# Fitting an antibody to the loop and helices of PrtN

An arginine sat in an exposed loop of the pyocin activator protein PrtN from Acinetobacter, with basic residues just before it and a nonpolar stretch just after. This protein was the target for a series of antibody Fv mutants, each compared with the best design so far, called the template. Every structure and outcome came from a computer prediction, and none was measured at the bench.

Target sequence: MRAASNQNENLDTSMMLILRYKKPVVALRDIVGDYMPHLDIAVAKQRAAKCRLPFPAFKVDGNKSEYFVNLSDVALWLDSLQKESRKDWEAMNF

Starting Fv: VH: QVQLVQSGAEVKKPGASVKVSCKASGYYFTSYFYNWMRQAPGQGLEWMGWINPLFRITKYADKFQGRVTFTLDTSISTAYMELSRLRSDDTAVYYCARYRGFLSEFFAYWGQGTLVTVSS VL: DVVMTQSPLSLPVTLGQPASISCRSSQSLVDENDIDYLHWYLQKPGQSPQLLIYKVSNRESGVPDRFSGSGSGTDFTLKISRVEAEDVGVYYCMQSLSAHPTFGQGTKLEIK

Predicted complex (target, then binder):
């Protein structure tokens, strides 16, 4: 099952994310703030708890309320969005 | 145009399994969760669960846990729902559905439905 | 599970007259940003459900403006200002705030 990885011909998205955040795992609140500004962090945590974010989120130390995400997962999600948006753009312009 | 096209009606005996397919077109298959609902004759709608095709994560409603399995074939843009150990009260129309957007949390696109009849 | 209760369950209406359908949830559907995750679907005879209204009051593209939704928290209403023959079918409310989405029992709208 490799559709997302087959469409990611380079590592630019993961590399750009690592350059921005300086670490491979980041707090969910930072990703929400940067990529989902219409989604409040309290709502984002509710979605994380019901597994309805577009990427996996996890807690590090048991009952801590903070969620974290792998930047590699965020990159796959962003690439998937880019592929979908490119199809829409091409359909409207051709 | 977004389309979800399901496999045809099935007749099964109690104790058997059924596998319903849902073929997606008009968008990038892995960008959205696939939800499954069912509707028994003369009854309302019941959510069965979803699968995230990008990460292959599943959630099943408690009622179906242990009997239902969601799978995918990304090469043909198809999601599957398999229900095992069928009983007569599993007779229903089964639907696949997709959210409008990845954060929408409401079903904007529905398959045409697949009637599964379980009878002796 | 969040229980969704619709009333009436059967709604005979004269063509051209208004109709109103109530939906109540066993718990609040509002999130931290005062957004209610309550949606309305119409299932016409022999068809799949179709989205009418999302997030209480937003009409889906192609839905006539005679359909409107209102409410908050636990109490929601779908109104049809002037019923047409094409409006026949079963109307469902659905909540998606919880991890397990649930539907109301349905309201069957018929022309009398």
């Amino acid at each position: 099952m490799r559709a997302a990885s087959n469409q990611n011909e380079n590592l630019d998205t993961s590399m750009m994310l690592i350059l921005r955040y300086k670490k491979p795992v980041v707090a969910l609140r930072d990703i929400v703030g940067d990529y989902m500004p219409h989604l409040d962090i309290a709502v984002a945590k509710q979605r994380a708890a019901k597994c309805r974010l577009p990427f996996p989120a996890f807690k590090v130390d048991g009952n801590k309320s903070e969620y974290f995400v792998n930047l590699s997962d965020v990159a796959l999600w962003l690439d998937s969005l880019q592929k979908e948006s490119r199809k829409d753009w091409e359909a409207m312009n051709f | 145009q977004v389309q979800l096209v399901q496999s045809g009606a099935e007749v099964k005996k109690p104790g058997a399994s059924v596998k319903v397919s849902c073929k997606a077109s008009g968008y990038y298959f892995t960008s959205y969760f696939y939800n499954w609902m069912r509707q028994a004759p003369g009854q309302g709608l019941e959510w069965m669960g979803w699968i995230n095709p990008l990460f292959r994560i599943t959630k099943y409603a408690d009622k179906f846990q242990g009997r239902v399995t969601f799978t995918l074939d990304t090469s043909i843009s198809t999601a599957y729902m398999e229900l095992s150990r069928l009983r007569s009260d599993d007779t229903a129309v089964y639907y696949c559905a997709r959210y409008r957007g990845f954060l929408s949390e409401f079903f904007a696109y529905w398959g045409q439905g697949t009637l599964v009849t379980v009878s002796s | 599970d969040v229980v969704m209760t619709q009333s009436p369950l059967s709604l005979p209406v004269t063509l051209g007259q208004p109709a109103s359908i109530s939906c109540r949830s066993s718990q609040s559907l509002v999130d931290e940003n005062d957004i209610d995750y309550l949606h309305w679907y119409l299932q016409k005879p022999g068809q799949s459900p179709q989205l009418l209204i999302y997030k209480v009051s937003n009409r889906e593209s192609g839905v006539p403006d005679r359909f409107s939704g209102s409410g908050s928290g636990t109490d929601f209403t779908l109104k049809i200002s002037r019923v047409e023959a094409e409006d026949v079918g079963v109307y469902y409310c659905m909540q998606s705030l919880s991890a397990h989405p649930t539907f109301g029992q349905g309201t069957k709208l018929e022309i009398k």

HC and LC denote the antibody's heavy and light chains, each numbered sequentially rather than by an antibody scheme.

## CDR-H1 and CDR-L3

HC Phe33Tyr, in CDR-H1, gave a poorer predicted binder than the starting design. The substitution added only a hydroxyl to the ring, but neither antibody could be placed reliably on PrtN, so there were no contacts to explain the loss.

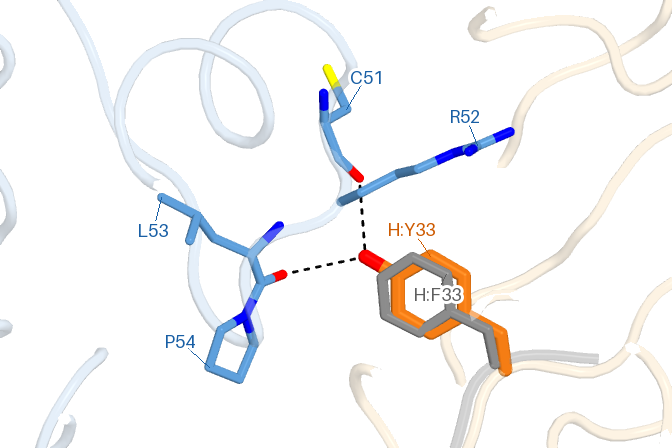
HC Phe33Tyr is shown with the old side chain in gray, the new one in orange, and target Cys51, Arg52, Leu53 and Pro54 in blue. Each close-up shows one of several predicted models, with close polar atoms joined by dashes; the discussion ignores those that don't recur across predictions.

HC Tyr27Lys was also less likely to bind, by the model. A flexible, positive side chain replaced an aromatic one in the same loop. The binding geometry remained uncertain, leaving the cause open.

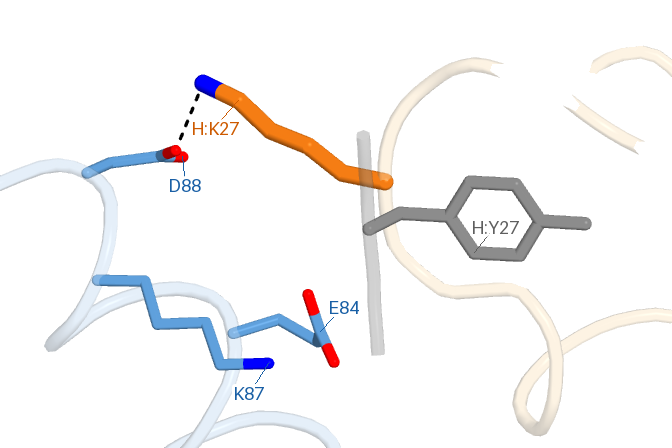
HC Tyr27Lys is shown with target Glu84, Lys87 and Asp88.

HC Ser31Asn/LC Pro101Asp was a better predicted binder and became the template. The antibody now had a defined position on the target. HC Asn31 hydrogen-bonded to Ser80 and Glu84 on a target helix and rested against Ser80 and Leu81. In CDR-L3, LC Asp101 formed a salt bridge with target Arg52, the loop arginine. Asparagine reaches farther than serine, and aspartate supplies a charge that proline lacks, so either or both could have helped.

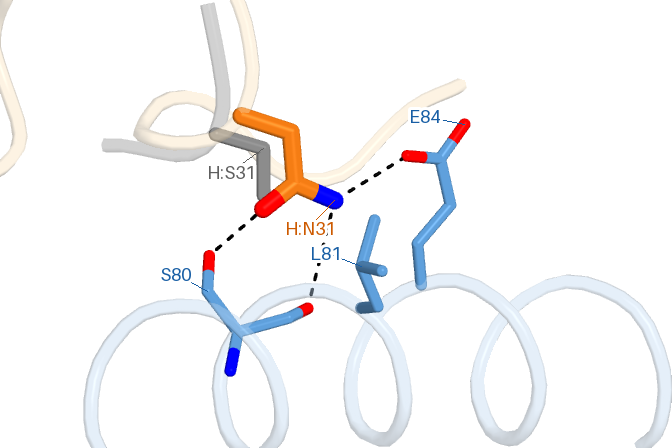
HC Ser31Asn is shown with target Ser80, Leu81 and Glu84.

HC Gly26Asn/HC Thr30Ser was about as likely to bind as the template, by the model, and was not kept. HC position 26 had no lasting contact with PrtN in either form. HC Thr30 had hydrogen-bonded to target Ser80, whereas serine found no stable partner, suggesting that this bond was dispensable.

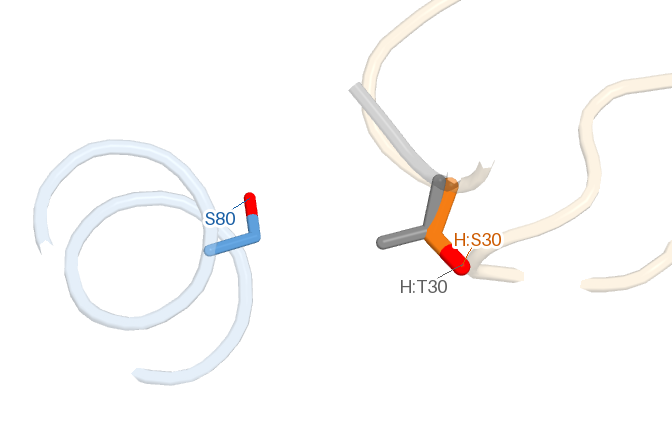
HC Thr30Ser is shown with target Ser80.

LC Asp101Tyr made a far poorer predicted binder. It removed the carboxylate that had paired with target Arg52, and the complex no longer had a dependable arrangement. The lost charge, the added bulk or both were probably responsible.

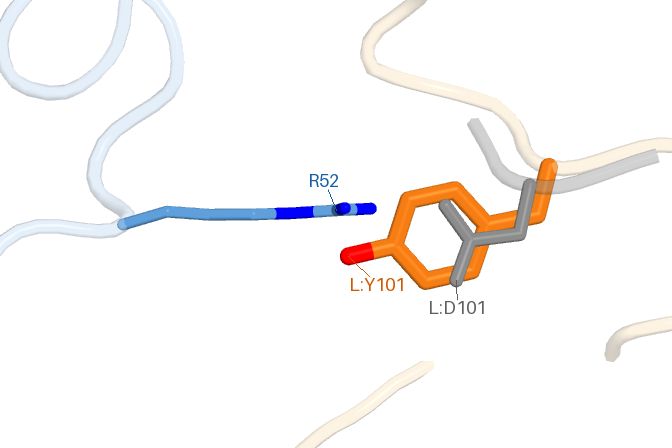
LC Asp101Tyr is shown with target Arg52, with the mutant laid onto the template's pose.

With HC Tyr28Asp, the antibody was less likely to bind, by the model. The tyrosine had lain against target Lys83 and Glu84 and hydrogen-bonded to Lys83. Aspartate touched both but lost the bond, and its charge may have been unwelcome beside the glutamate. New contacts elsewhere, with target Lys50, Arg52 and Glu84, did not make up the difference.

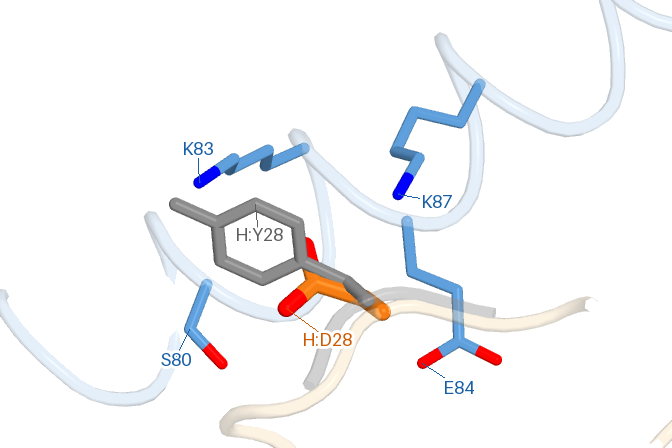
HC Tyr28Asp is shown with target Ser80, Lys83, Glu84 and Lys87.

LC Asp101Trp was a much poorer predicted binder than the template. Like tyrosine, tryptophan could not replace the salt bridge to target Arg52, and the antibody's placement became uncertain. Both results suggested that this position suited a small acid better than a large neutral ring.

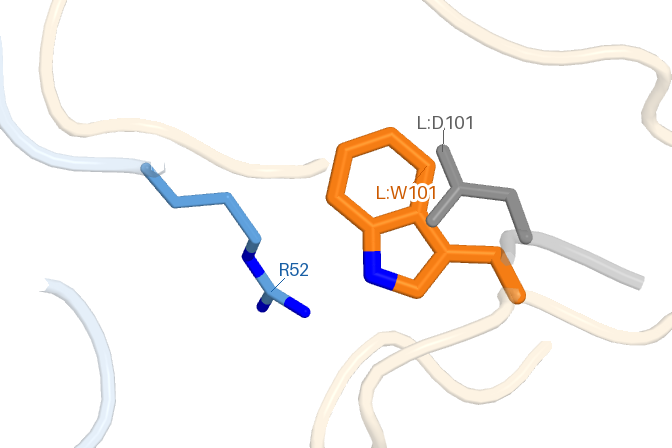
LC Asp101Trp is shown with target Arg52.

HC Phe33Thr lowered the modelled likelihood of binding. The phenylalanine had leaned on target Arg52, while the mutant had no clear binding geometry. Threonine probably offered the arginine too little surface. Since tyrosine had also fared worse in the starting design, the preference seemed to be for a plain phenyl ring.

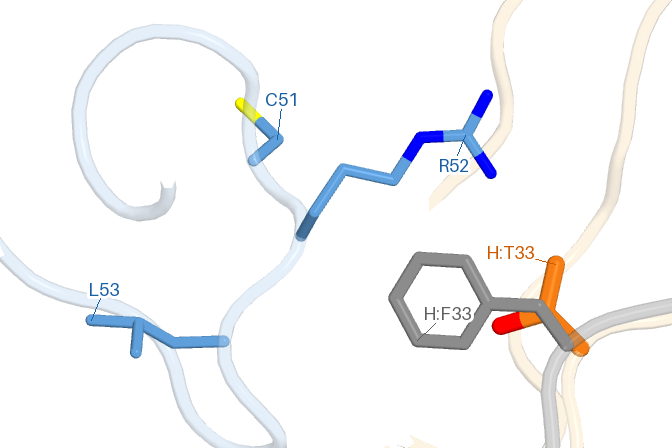
HC Phe33Thr is shown with target Cys51, Arg52 and Leu53.

## CDR-H2 and the nonpolar patch

HC Leu54Asn/HC Tyr99Glu was far less likely to bind, by the model. In the template, HC Leu54 of CDR-H2 nestled against target Leu76, Trp77 and Ser80, while HC Tyr99 of CDR-H3 hydrogen-bonded to target Arg52. The mutant could not be positioned with confidence. Because a nonpolar contact and an arginine partner changed together, neither substitution could be singled out.

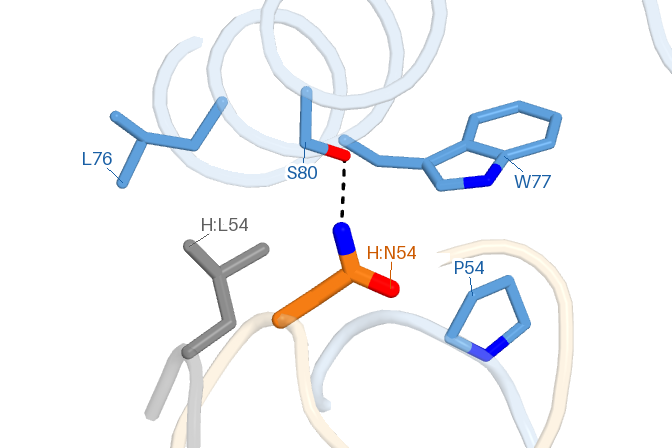
HC Leu54Asn is shown with target Pro54, Leu76, Trp77 and Ser80.

HC Phe55Leu produced a much poorer predicted binder. The antibody's ring had fitted against the target's own Phe55, along with Pro56, Asp73 and Leu76, spanning loop and helix. With leucine, no reliable complex emerged. Hydrophobicity alone was apparently insufficient, and the ring's size and flat shape probably mattered.

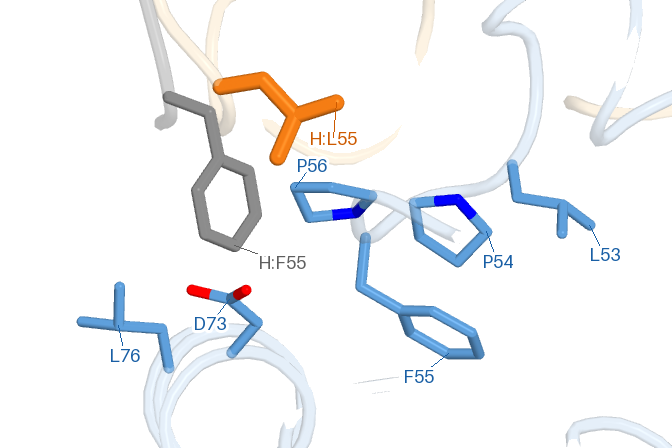
HC Phe55Leu is shown with target Leu53, Pro54, Phe55, Pro56, Asp73 and Leu76.

HC Leu54Lys left the antibody far less likely to bind, by the model, and its position unresolved. This time the leucine changed alone. Lying against target Leu76 and Trp77 would strip water from lysine's charged tip, a plausible reason for the large loss.

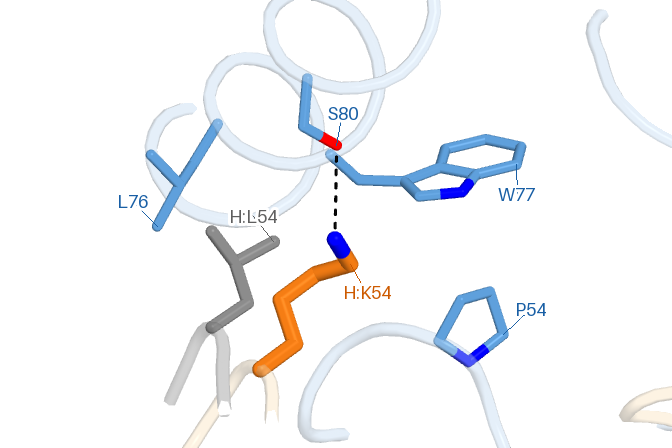
HC Leu54Lys is shown with target Pro54, Leu76, Trp77 and Ser80.

HC Phe55Lys was likewise a far poorer predicted binder. Target Asp73 might in principle have paired with the lysine, but no trustworthy arrangement was found. As with leucine at this position, the likely cost was the loss of a broad ring against target Phe55, Pro56 and Leu76.

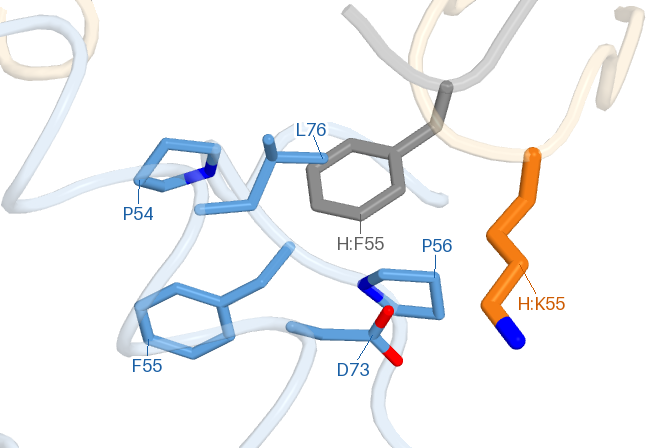
HC Phe55Lys is shown with target Pro54, Phe55, Pro56, Asp73 and Leu76.

## CDR-L1 and CDR-H1 along the helices

LC Glu32Ala, in CDR-L1, gave a better predicted binder and was carried forward. Glutamate had touched target Ala42. Alanine lay against both Ala42 and Val43, and its backbone hydrogen-bonded to target Gln46. Elsewhere, LC Ala99 gained contact with target Lys50, while LC Asn33 eased away from target Asp40 and Val43. The small, neutral side chain may have let the loop settle more comfortably on the helix.

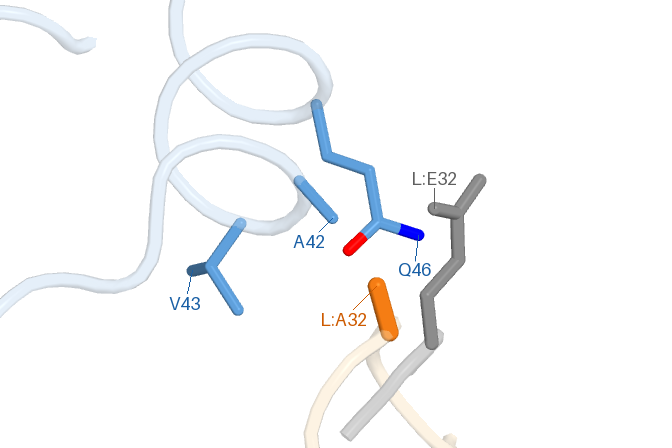
LC Glu32Ala is shown with target Ala42, Val43 and Gln46.

HC Tyr28Phe/LC Leu97Asn was less likely to bind than this new template, by the model. Phenylalanine preserved the contacts with target Ser80, Lys83 and Glu84 but lost the hydrogen bond to Lys83. LC position 97 kept its backbone bond to target Lys50. Meanwhile, HC Asn31 lost its packing against target Ser80, and LC Asn33 returned to target Asp40 and Val43. The missing hydroxyl was a possible cause, though the LC substitution could not be excluded.

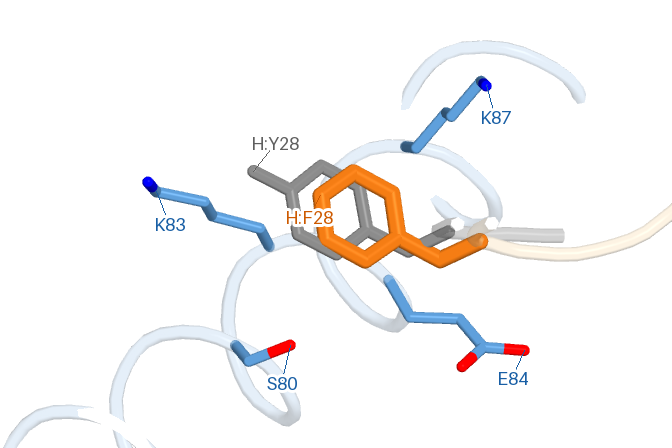
HC Tyr28Phe is shown with target Ser80, Lys83, Glu84 and Lys87.

HC Tyr28Thr/LC Asn33Ala was a comparable predicted binder, so the template stayed. Threonine gave up tyrosine's contacts with target Ser80 and Lys83 but hydrogen-bonded to Glu84 through both side chain and backbone. LC position 33 only grazed target Asp40 and Val43 in either form. One polar attachment to the helix may have stood in for another.

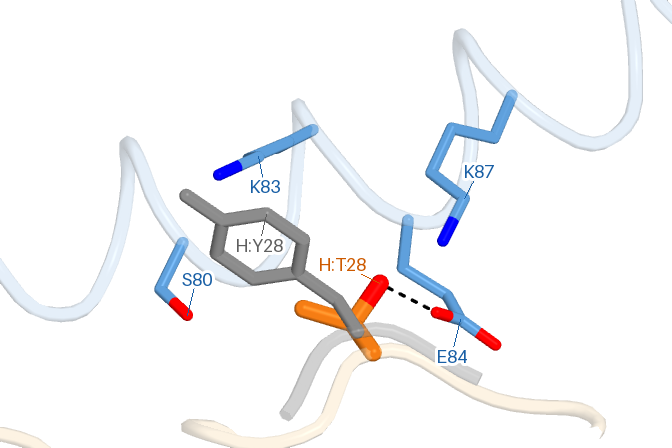
HC Tyr28Thr is shown with target Ser80, Lys83, Glu84 and Lys87.

## CDR-H2 beside the arginine

HC Trp50Gln was more likely to bind, by the model, and became the template. Tryptophan had pressed against target Cys51 and Arg52. Glutamine stayed in contact with Arg52 and added a hydrogen bond, a role that suits its amide oxygen. Nearby, HC Asn52 and HC Lys59 gained hydrogen bonds to the target backbone at Pro54 and Lys50, respectively. These gains apparently outweighed the approach of HC Lys59 to the similarly charged Arg52 and the loss of HC Leu103's packing against target Arg47.

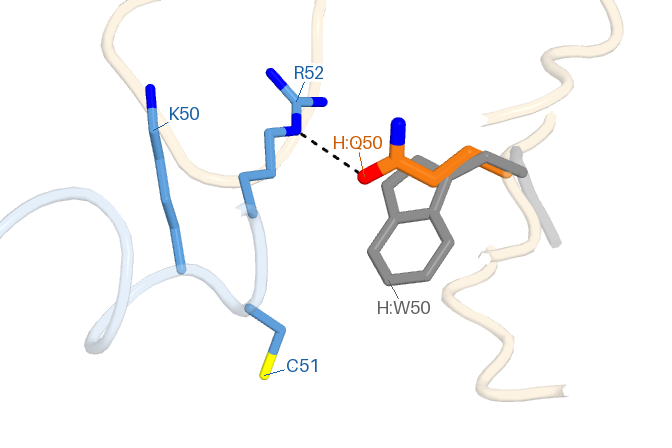
HC Trp50Gln is shown with target Lys50, Cys51 and Arg52.

## The whole interface

The best design combined HC Ser31Asn/HC Trp50Gln/LC Glu32Ala/LC Pro101Asp. It was a far better predicted binder than the start, although its interface was modelled with only moderate confidence.

Final Fv: VH: QVQLVQSGAEVKKPGASVKVSCKASGYYFTNYFYNWMRQAPGQGLEWMGQINPLFRITKYADKFQGRVTFTLDTSISTAYMELSRLRSDDTAVYYCARYRGFLSEFFAYWGQGTLVTVSS VL: DVVMTQSPLSLPVTLGQPASISCRSSQSLVDANDIDYLHWYLQKPGQSPQLLIYKVSNRESGVPDRFSGSGSGTDFTLKISRVEAEDVGVYYCMQSLSAHDTFGQGTKLEIK

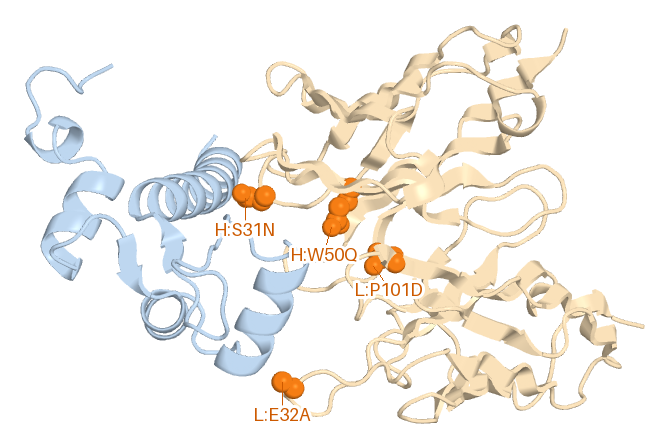
The final complex is shown with PrtN in pale blue, the antibody in pale orange, and the side chains that differ from the start as orange spheres.

The predictions favored surrounding target Arg52 with complementary chemistry: a small acid at LC 101, an amide at HC 50 and a phenyl ring at HC 33. HC Tyr99 also hydrogen-bonded to it, and HC Glu105 formed salt bridges with target Arg47, Lys50 and Arg52, though neither antibody residue was tested alone. The neighboring nonpolar patch called for leucine at HC 54 and phenylalanine at HC 55. Along the helices, the model preferred a small alanine at LC 32, with less direct support for asparagine at HC 31 and a hydroxyl-bearing residue at HC 28.

The substitutions to avoid, by these predictions, were above all bulky aromatics at LC 101, lysine in the nonpolar patch and loss of the ring at HC 55, followed by aspartate at HC 28 and tyrosine or threonine at HC 33.